# Substitutions in a minibinder against an Acidimicrobiales protein

The target was a pyridoxamine 5'-phosphate oxidase N-terminal domain-containing protein from Acidimicrobiales.

Target sequence, possibly one domain of the protein: MFVIPIPESHVALVSKPHGCIISTTTPSGLIQSTAMWFLYDDGKIKFSLIGHRKKFRNLEANPACTFFLMNPTNMSNVIEVRGTASIEPDADRAFVTKVRAQYGADGPPSDGPDDHRYIVTIDPARINTIPR

Starting binder sequence: HDFDPEDADEDDLSRLAREQARALQQLLEAARRGQIYLDPDVMRFFEQMLELMKSGASPEEVARIWDSFFEYMENEDQ

Predicted starting complex, target first:
Amino acid sequence: MFVIPIPESHVALVSKPHGCIISTTTPSGLIQSTAMWFLYDDGKIKFSLIGHRKKFRNLEANPACTFFLMNPTNMSNVIEVRGTASIEPDADRAFVTKVRAQYGADGPPSDGPDDHRYIVTIDPARINTIPR
Amino acid sequence: HDFDPEDADEDDLSRLAREQARALQQLLEAARRGQIYLDPDVMRFFEQMLELMKSGASPEEVARIWDSFFEYMENEDQ
Repeated sequence: MFVIPIPESHVALVSKPHGCIISTTTPSGLIQSTAMWFLYDDGKIKFSLIGHRKKFRNLEANPACTFFLMNPTNMSNVIEVRGTASIEPDADRAFVTKVRAQYGADGPPSDGPDDHRYIVTIDPARINTIPR
Repeated sequence: HDFDPEDADEDDLSRLAREQARALQQLLEAARRGQIYLDPDVMRFFEQMLELMKSGASPEEVARIWDSFFEYMENEDQ
């Protein structure tokens, strides 16, 4: 019941293939930020992570995360989503393939045999926009 | 050949560049006030991008630079 939707004013922004910045908390309490491809799917911000990468381990230990997106051709158009991550397997890599297609990349990722993909969904606690 | 708003006030493209620079400056100010969170490395990159815009970079050049930074950031984490 505590779902905070993406504001209608910014649905168009999150529906375009722009890169975002995802911030997670390291074990030391420092913030780690990286650029990510994402997908607005089923009304939610989702992204793909490989399970042995630092960002995935950060989210396992501390699910707090922040999504930031700026329209690179209209920099007054910005959204920030602060929330918590839920993680589920992408065993057949269907989700990461869908993300790649949105960004014009054909076919599945070139993952190695030990790379396990996961779907990370942000459950928003606070959404900030510019303009408000 | 630094960007100079007074020299470019007659050009529609220069006005668009000033508008984008102002928007990025406002975003940086919002981040400094804590209204949104930006990692210090991202802040530094945006400050560098703002300086390029002030020196005369076109909106298309800025978008290309943004895309290149994004690819670099993605590569460093994944």

All structures and outcomes below were computed, and none rests on a binding measurement.

1. G34->S, in the loop after the binder's first helix, was predicted to be neutral. Glycine and serine both only grazed target R82, so the added hydroxyl apparently found no useful partner. The starting sequence remained the working design.

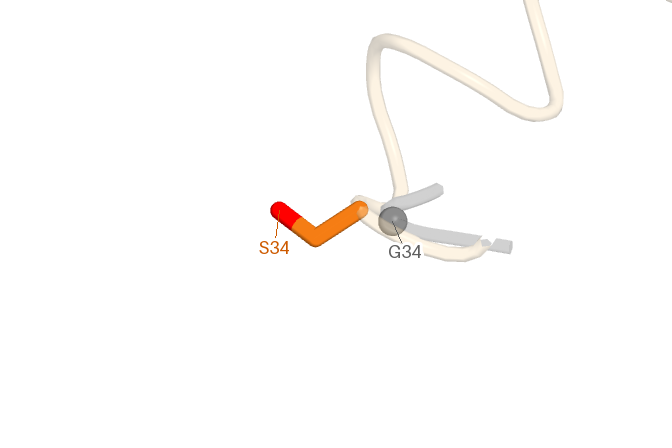
Binder G34->S, with the old side chain in gray and the new in orange; target residues, blue in the close-ups, are too distant to appear here. The close-ups each come from a single predicted structure, whose polar contacts are dashed; the text follows the consensus of the predictions, so the two can differ.

2. F46->N, in helix 2, ranked lower and was dropped. The phenylalanine had rested against target F68 and M70, whereas the variant could not be placed on the target with confidence. A small polar amide is probably a poor replacement for an aromatic ring on this hydrophobic surface.

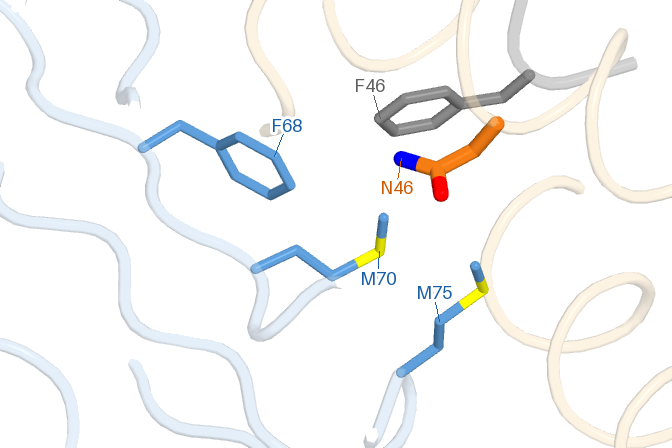
Binder F46->N, superposed on the working design's pose, with target F68, M70 and M75.

3. A23->T/Y37->W/V42->F was inferior by the score and was not kept. In the working design, A23 of helix 1 lay against target M75 and S76, and V42 of helix 2 met target I21. Loop residue Y37 covered target S23 and I31 and hydrogen-bonded through its backbone to target E80. All three substitutions added bulk, making crowding plausible, but the variant had no reliable pose and no single cause could be identified.

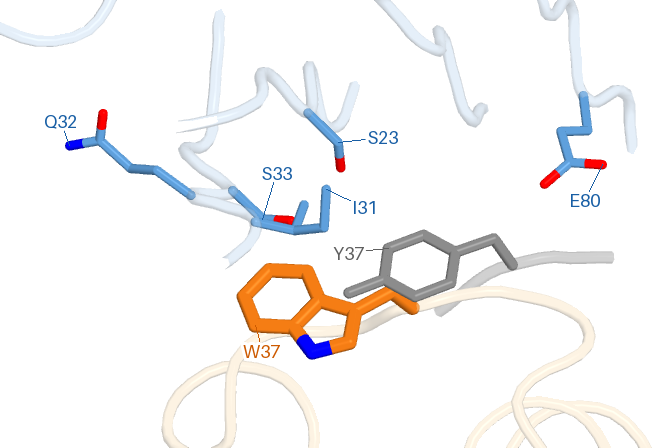
Binder Y37->W with target S23, I31, Q32, S33 and E80.

4. D77->E, near the end of helix 3, was predicted to be tolerated, with about the same rank. The longer acidic side chain exchanged contact with target K55 for contact with target T34 and M36. Neither arrangement appeared preferable, and the working design kept D77.

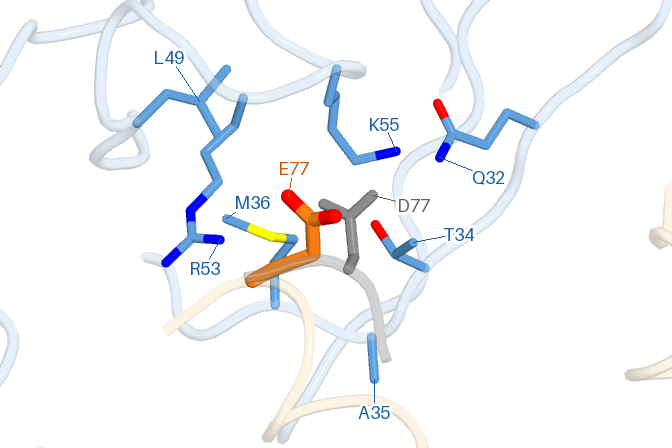
Binder D77->E with target residues including T34, M36, R53 and K55.

5. L27->H/L38->Y/E74->T was predicted to be deleterious and was discarded. L27, in helix 1, had contacted target F68 and V78, and L38, in the following loop, also met target F68. E74, in helix 3, had only skimmed target A35 and W37. The variant's placement was uncertain. Polar groups in place of the leucines may have suited this hydrophobic patch poorly, although their effects were not separated from that of T74.

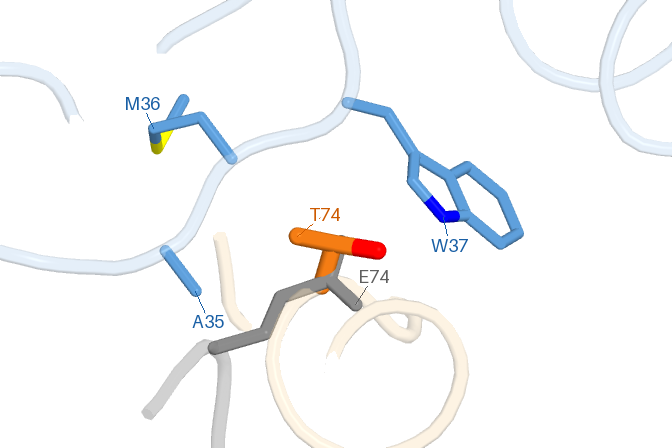
Binder E74->T with target A35, M36 and W37.

6. With A23->V alone, the variant ranked lower and was set aside. The close fit of alanine against target M75 and S76 gave way to a complex that could not be modelled confidently. Helix 1 probably approached this target loop too closely to admit a branched side chain, which may also have affected the threonine in variant 3.

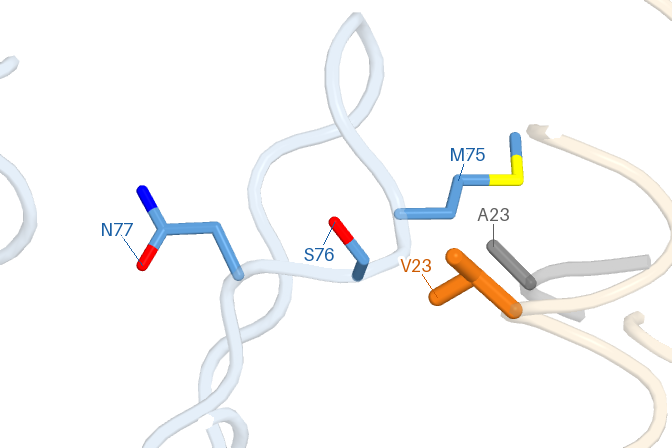
Binder A23->V, superposed on the working design's pose, with target M75, S76 and N77.

7. E74->M was predicted to be advantageous, and the variant became the working design. Where glutamate had made only glancing contact, methionine settled against target A35 and W37. Its flexible, uncharged side chain could plausibly cover these nonpolar groups without the cost of pulling a carboxylate away from water.

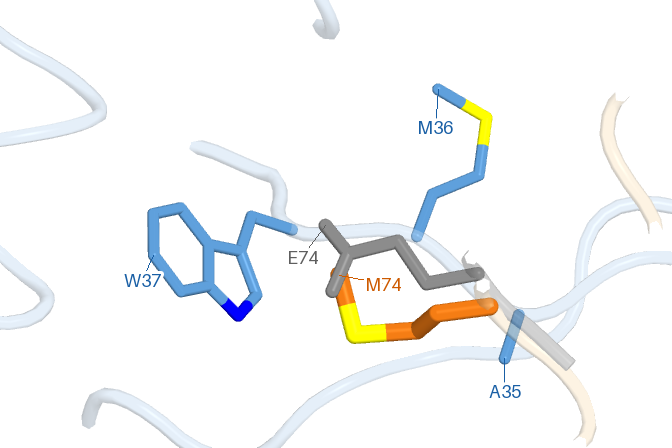
Binder E74->M with target A35, M36 and W37.

8. Q20->F/F70->Y ranked far lower and was not retained. Q20, in helix 1, had hydrogen-bonded to the backbone of target T73 and M75, which a phenylalanine side chain cannot do. F70, in helix 3, had lain against target G19, C20 and A35, where there may have been little room for a hydroxyl. No dependable pose emerged, and either substitution or both could have been responsible.

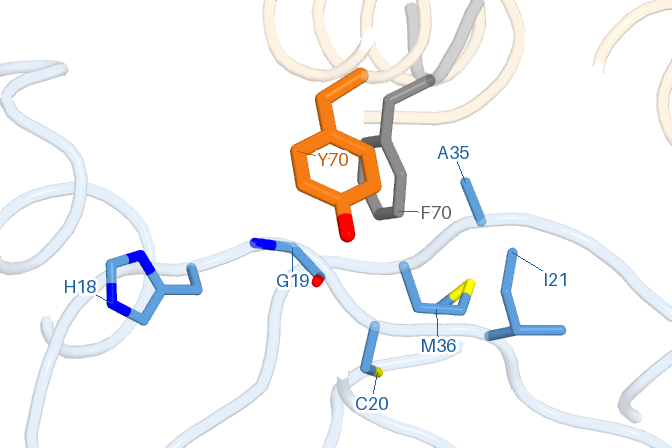
Binder F70->Y with target H18, G19, C20, I21, A35 and M36.

9. A23->G was superior by the score and entered the working design. Without the methyl group, contact with target M75 and S76 became marginal, while binder L27 gained contact with target I130 and binder D77 with target T34. Glycine usually destabilizes a helix, but here it may have let the binder seat more favorably. Together with the valine result, this suggested that space at position 23 was tight.

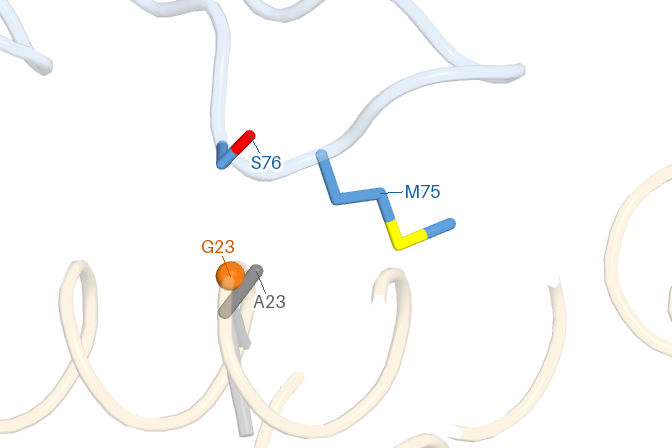
Binder A23->G with target M75 and S76.

10. M73->L, in helix 3, was predicted to be damaging, so methionine stayed. It had contacted target I21 and T34, while leucine kept the contact with I21 and traded T34 for A35. Both side chains are hydrophobic, and this small shift did not clearly explain the result. The unbranched methionine may simply have followed the target's strands better.

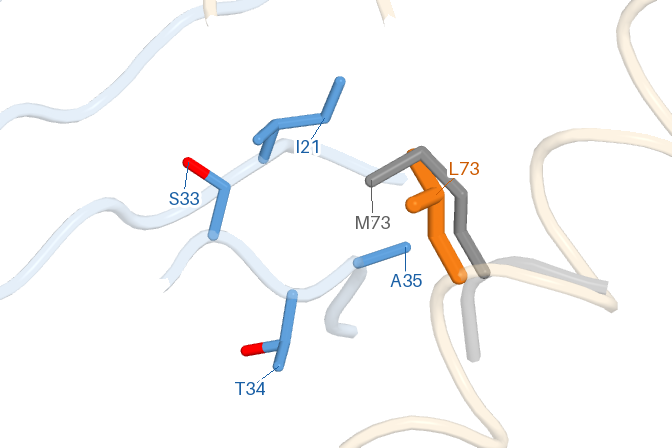
Binder M73->L with target I21, S33, T34 and A35.

11. The combination Y37->Q/V42->Y/M73->I was far inferior by the score and was dropped. It removed the ring lying over target S23 and I31, enlarged the residue facing target I21, and introduced branching at position 73, beside target I21 and T34. Each could have disturbed the fit across these strands, but the variant's orientation was too uncertain to show which did.

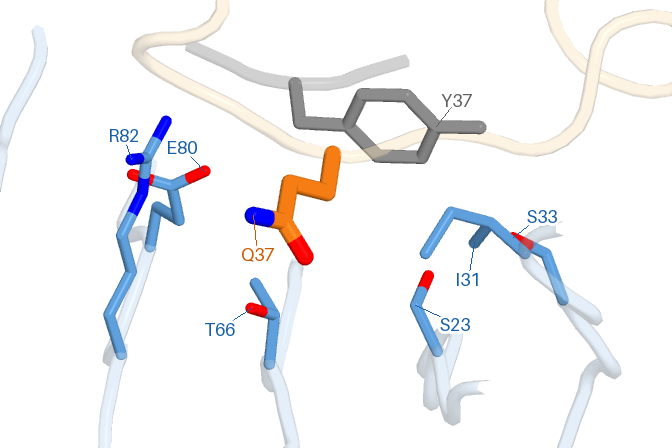
Binder Y37->Q with target S23, I31, S33, T66, E80 and R82.

12. E76->K, in helix 3, ranked higher and was carried forward. Glutamate had made no consistent contact with the target, and lysine only brushed target S33 and T34. Nearby, binder M73 gained a backbone-to-backbone hydrogen bond with target A35 and lost contact with target I21. The benefit may therefore have been indirect, perhaps through a small adjustment of this acidic end of the helix.

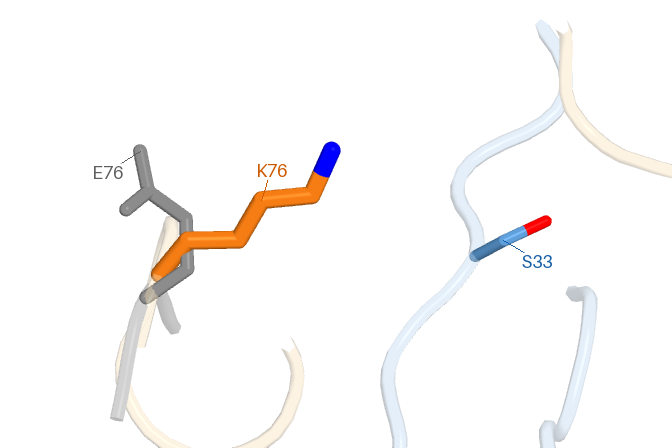
Binder E76->K with target S33.

13. L27->M/D39->T/M49->Q was predicted to be strongly deleterious and was discarded. M27 preserved the leucine's contacts with target F68, V78 and I130. In the loop, T39 kept the contact with target S33, hydrogen-bonded to it and also reached target I31. In helix 2, however, Q49 lost the methionine's contact with target M75. Elsewhere, binder Y37 left target S23, while binder L24 and D77 gained target M70 and K55, respectively. Losing the hydrophobic pairing at position 49 was a plausible cause, though it was not tested alone.

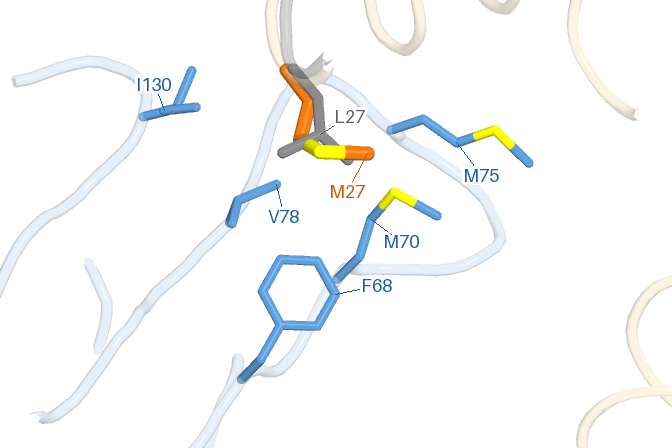
Binder L27->M with target F68, M70, M75, V78 and I130.

14. L38->F ranked much lower, and leucine was retained. The new ring still met target F68, and binder D39 gained a hydrogen bond to the backbone of target S33. However, binder L27, Y37 and F70 lost their contacts with target I130, S23 and C20, respectively. These scattered losses suggested that the larger side chain shifted the binder, a difficulty the tyrosine in variant 5 may have shared.

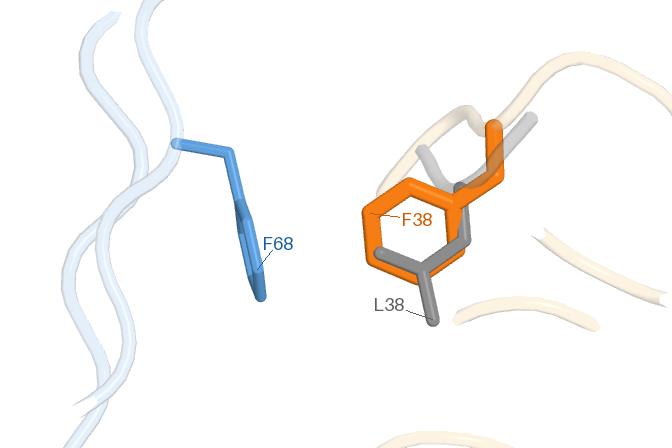
Binder L38->F with target F68.

15. R33->Q, at the end of helix 1, left the rank essentially unchanged. Neither side chain engaged the target consistently, so the positive charge seemed to matter little to the interface. The working design was not altered.

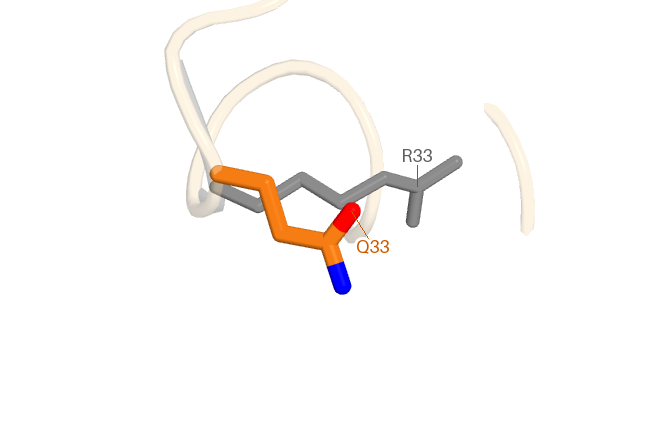
Binder R33->Q, with no target residue near enough to be drawn.

16. F3->V/A63->H/W66->Y was predicted to be beneficial, and all three substitutions were adopted. Position 3, in the N-terminal loop, stayed clear of the target. In helix 3, H63 reached target P72 and T73, which alanine had not, and the smaller Y66 maintained the tryptophan's contacts with target M70 and P72. Binder M73 lost its backbone hydrogen bond to target A35. Wider coverage of the target loop may have helped, but the individual contributions were unresolved.

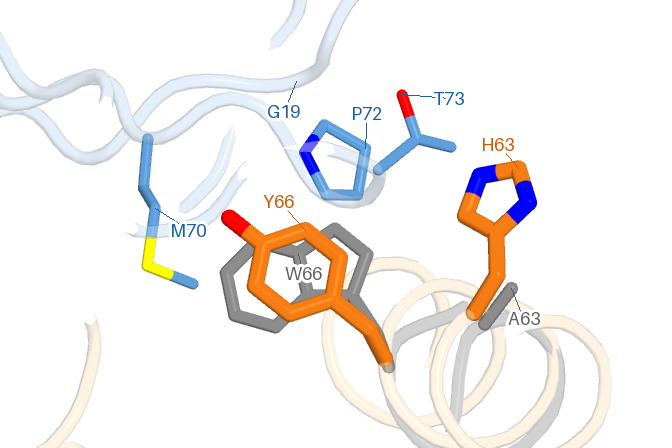
Binder W66->Y and A63->H with target G19, M70, P72 and T73.

17. I36->R/Y37->I/M49->F was predicted to be severely damaging and was not kept. Loop residue I36 had contacted target F68, E80 and I130, Y37 had covered target S23 and I31, and M49 had met target M75. The variant put a charge into a partly hydrophobic site, removed the tyrosine ring and replaced a flexible side chain with a rigid one. Without a trustworthy pose, the loss could not be apportioned among them.

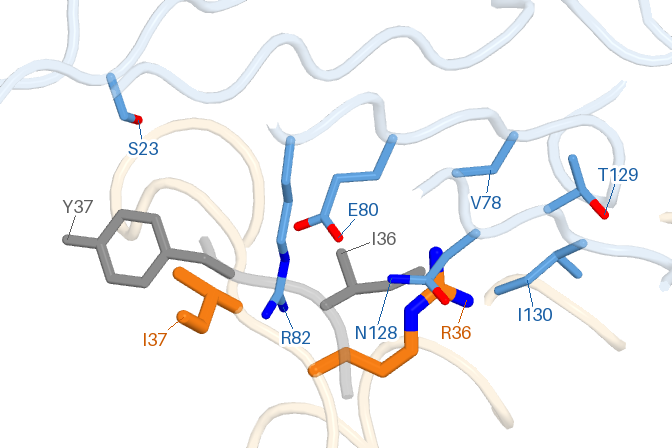
Binder I36->R and Y37->I, superposed on the working design's pose, with target residues including S23, V78, E80, R82 and I130.

18. L27->I/F70->L ranked higher and became the working design. I27 kept target F68 and V78 and exchanged target I130 for M70. L70 kept target G19 and A35 and exchanged target C20 for I21. Binder M73 regained target I21, while binder L24 lost target M75 and binder I36 lost target F68 and I130. The pair appeared to redistribute hydrophobic packing toward target I21 and M70, although neither substitution could be credited alone.

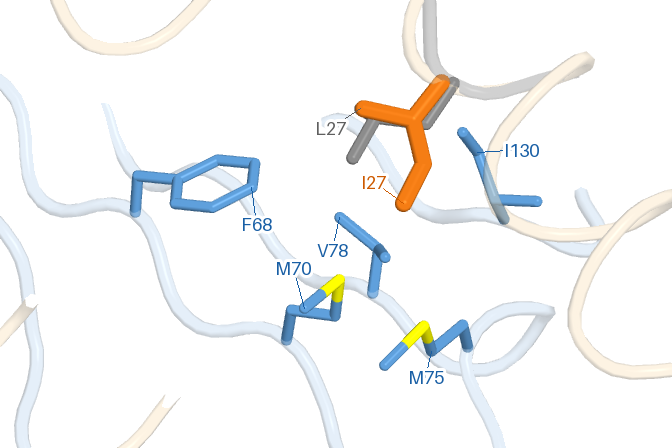
Binder L27->I with target F68, M70, M75, V78 and I130.

Variant 18 was the best design overall. It ranked far above the starting sequence, had a confidently predicted interface and carried F3->V/A23->G/L27->I/A63->H/W66->Y/F70->L/E74->M/E76->K.

Final binder sequence: HDVDPEDADEDDLSRLAREQARGLQQILEAARRGQIYLDPDVMRFFEQMLELMKSGASPEEVHRIYDSFLEYMMNKDQ

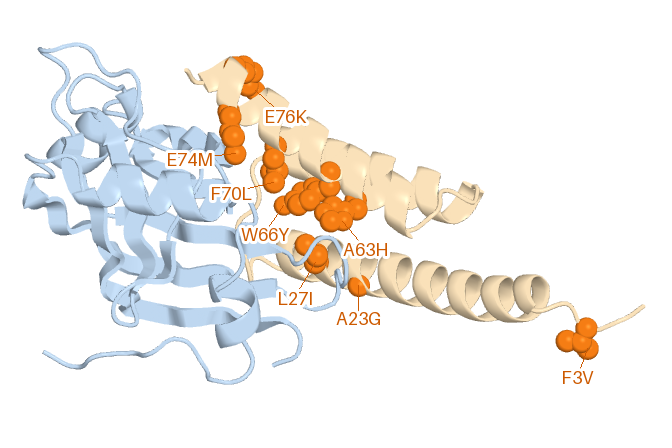
The final complex, with the target in pale blue, the binder in pale orange and side chains that differ from the start as orange spheres.

The predictions favored a largely hydrophobic binding face with closely matched side-chain sizes. Target F68, M70 and V78 were covered by aliphatic residues at binder positions 27 and 38 and a phenylalanine at 46. Target M75 was surrounded by binder M49, M53 and V62, with binder H63 and Y66 against target P72 and glycine preferred at binder position 23. Around target I21 and A35, the favored binder residues were the nonpolar V42, L70, M73 and M74, with lysine preferred to glutamate at 76.

Hydrogen bonds complemented this packing. Binder Q20 bonded to the backbone of target P72, T73 and M75, and the backbone of binder Q35 and Y37 bonded to target R82, N128 and E80. Every variant that replaced binder Q20, Y37 or M49 ranked lower, though always with other substitutions present, so keeping them is a tentative recommendation. The clearest changes to avoid, each predicted to be deleterious on its own, were added bulk at binder positions 23 and 38, a small polar residue at 46, and leucine in place of methionine at 73.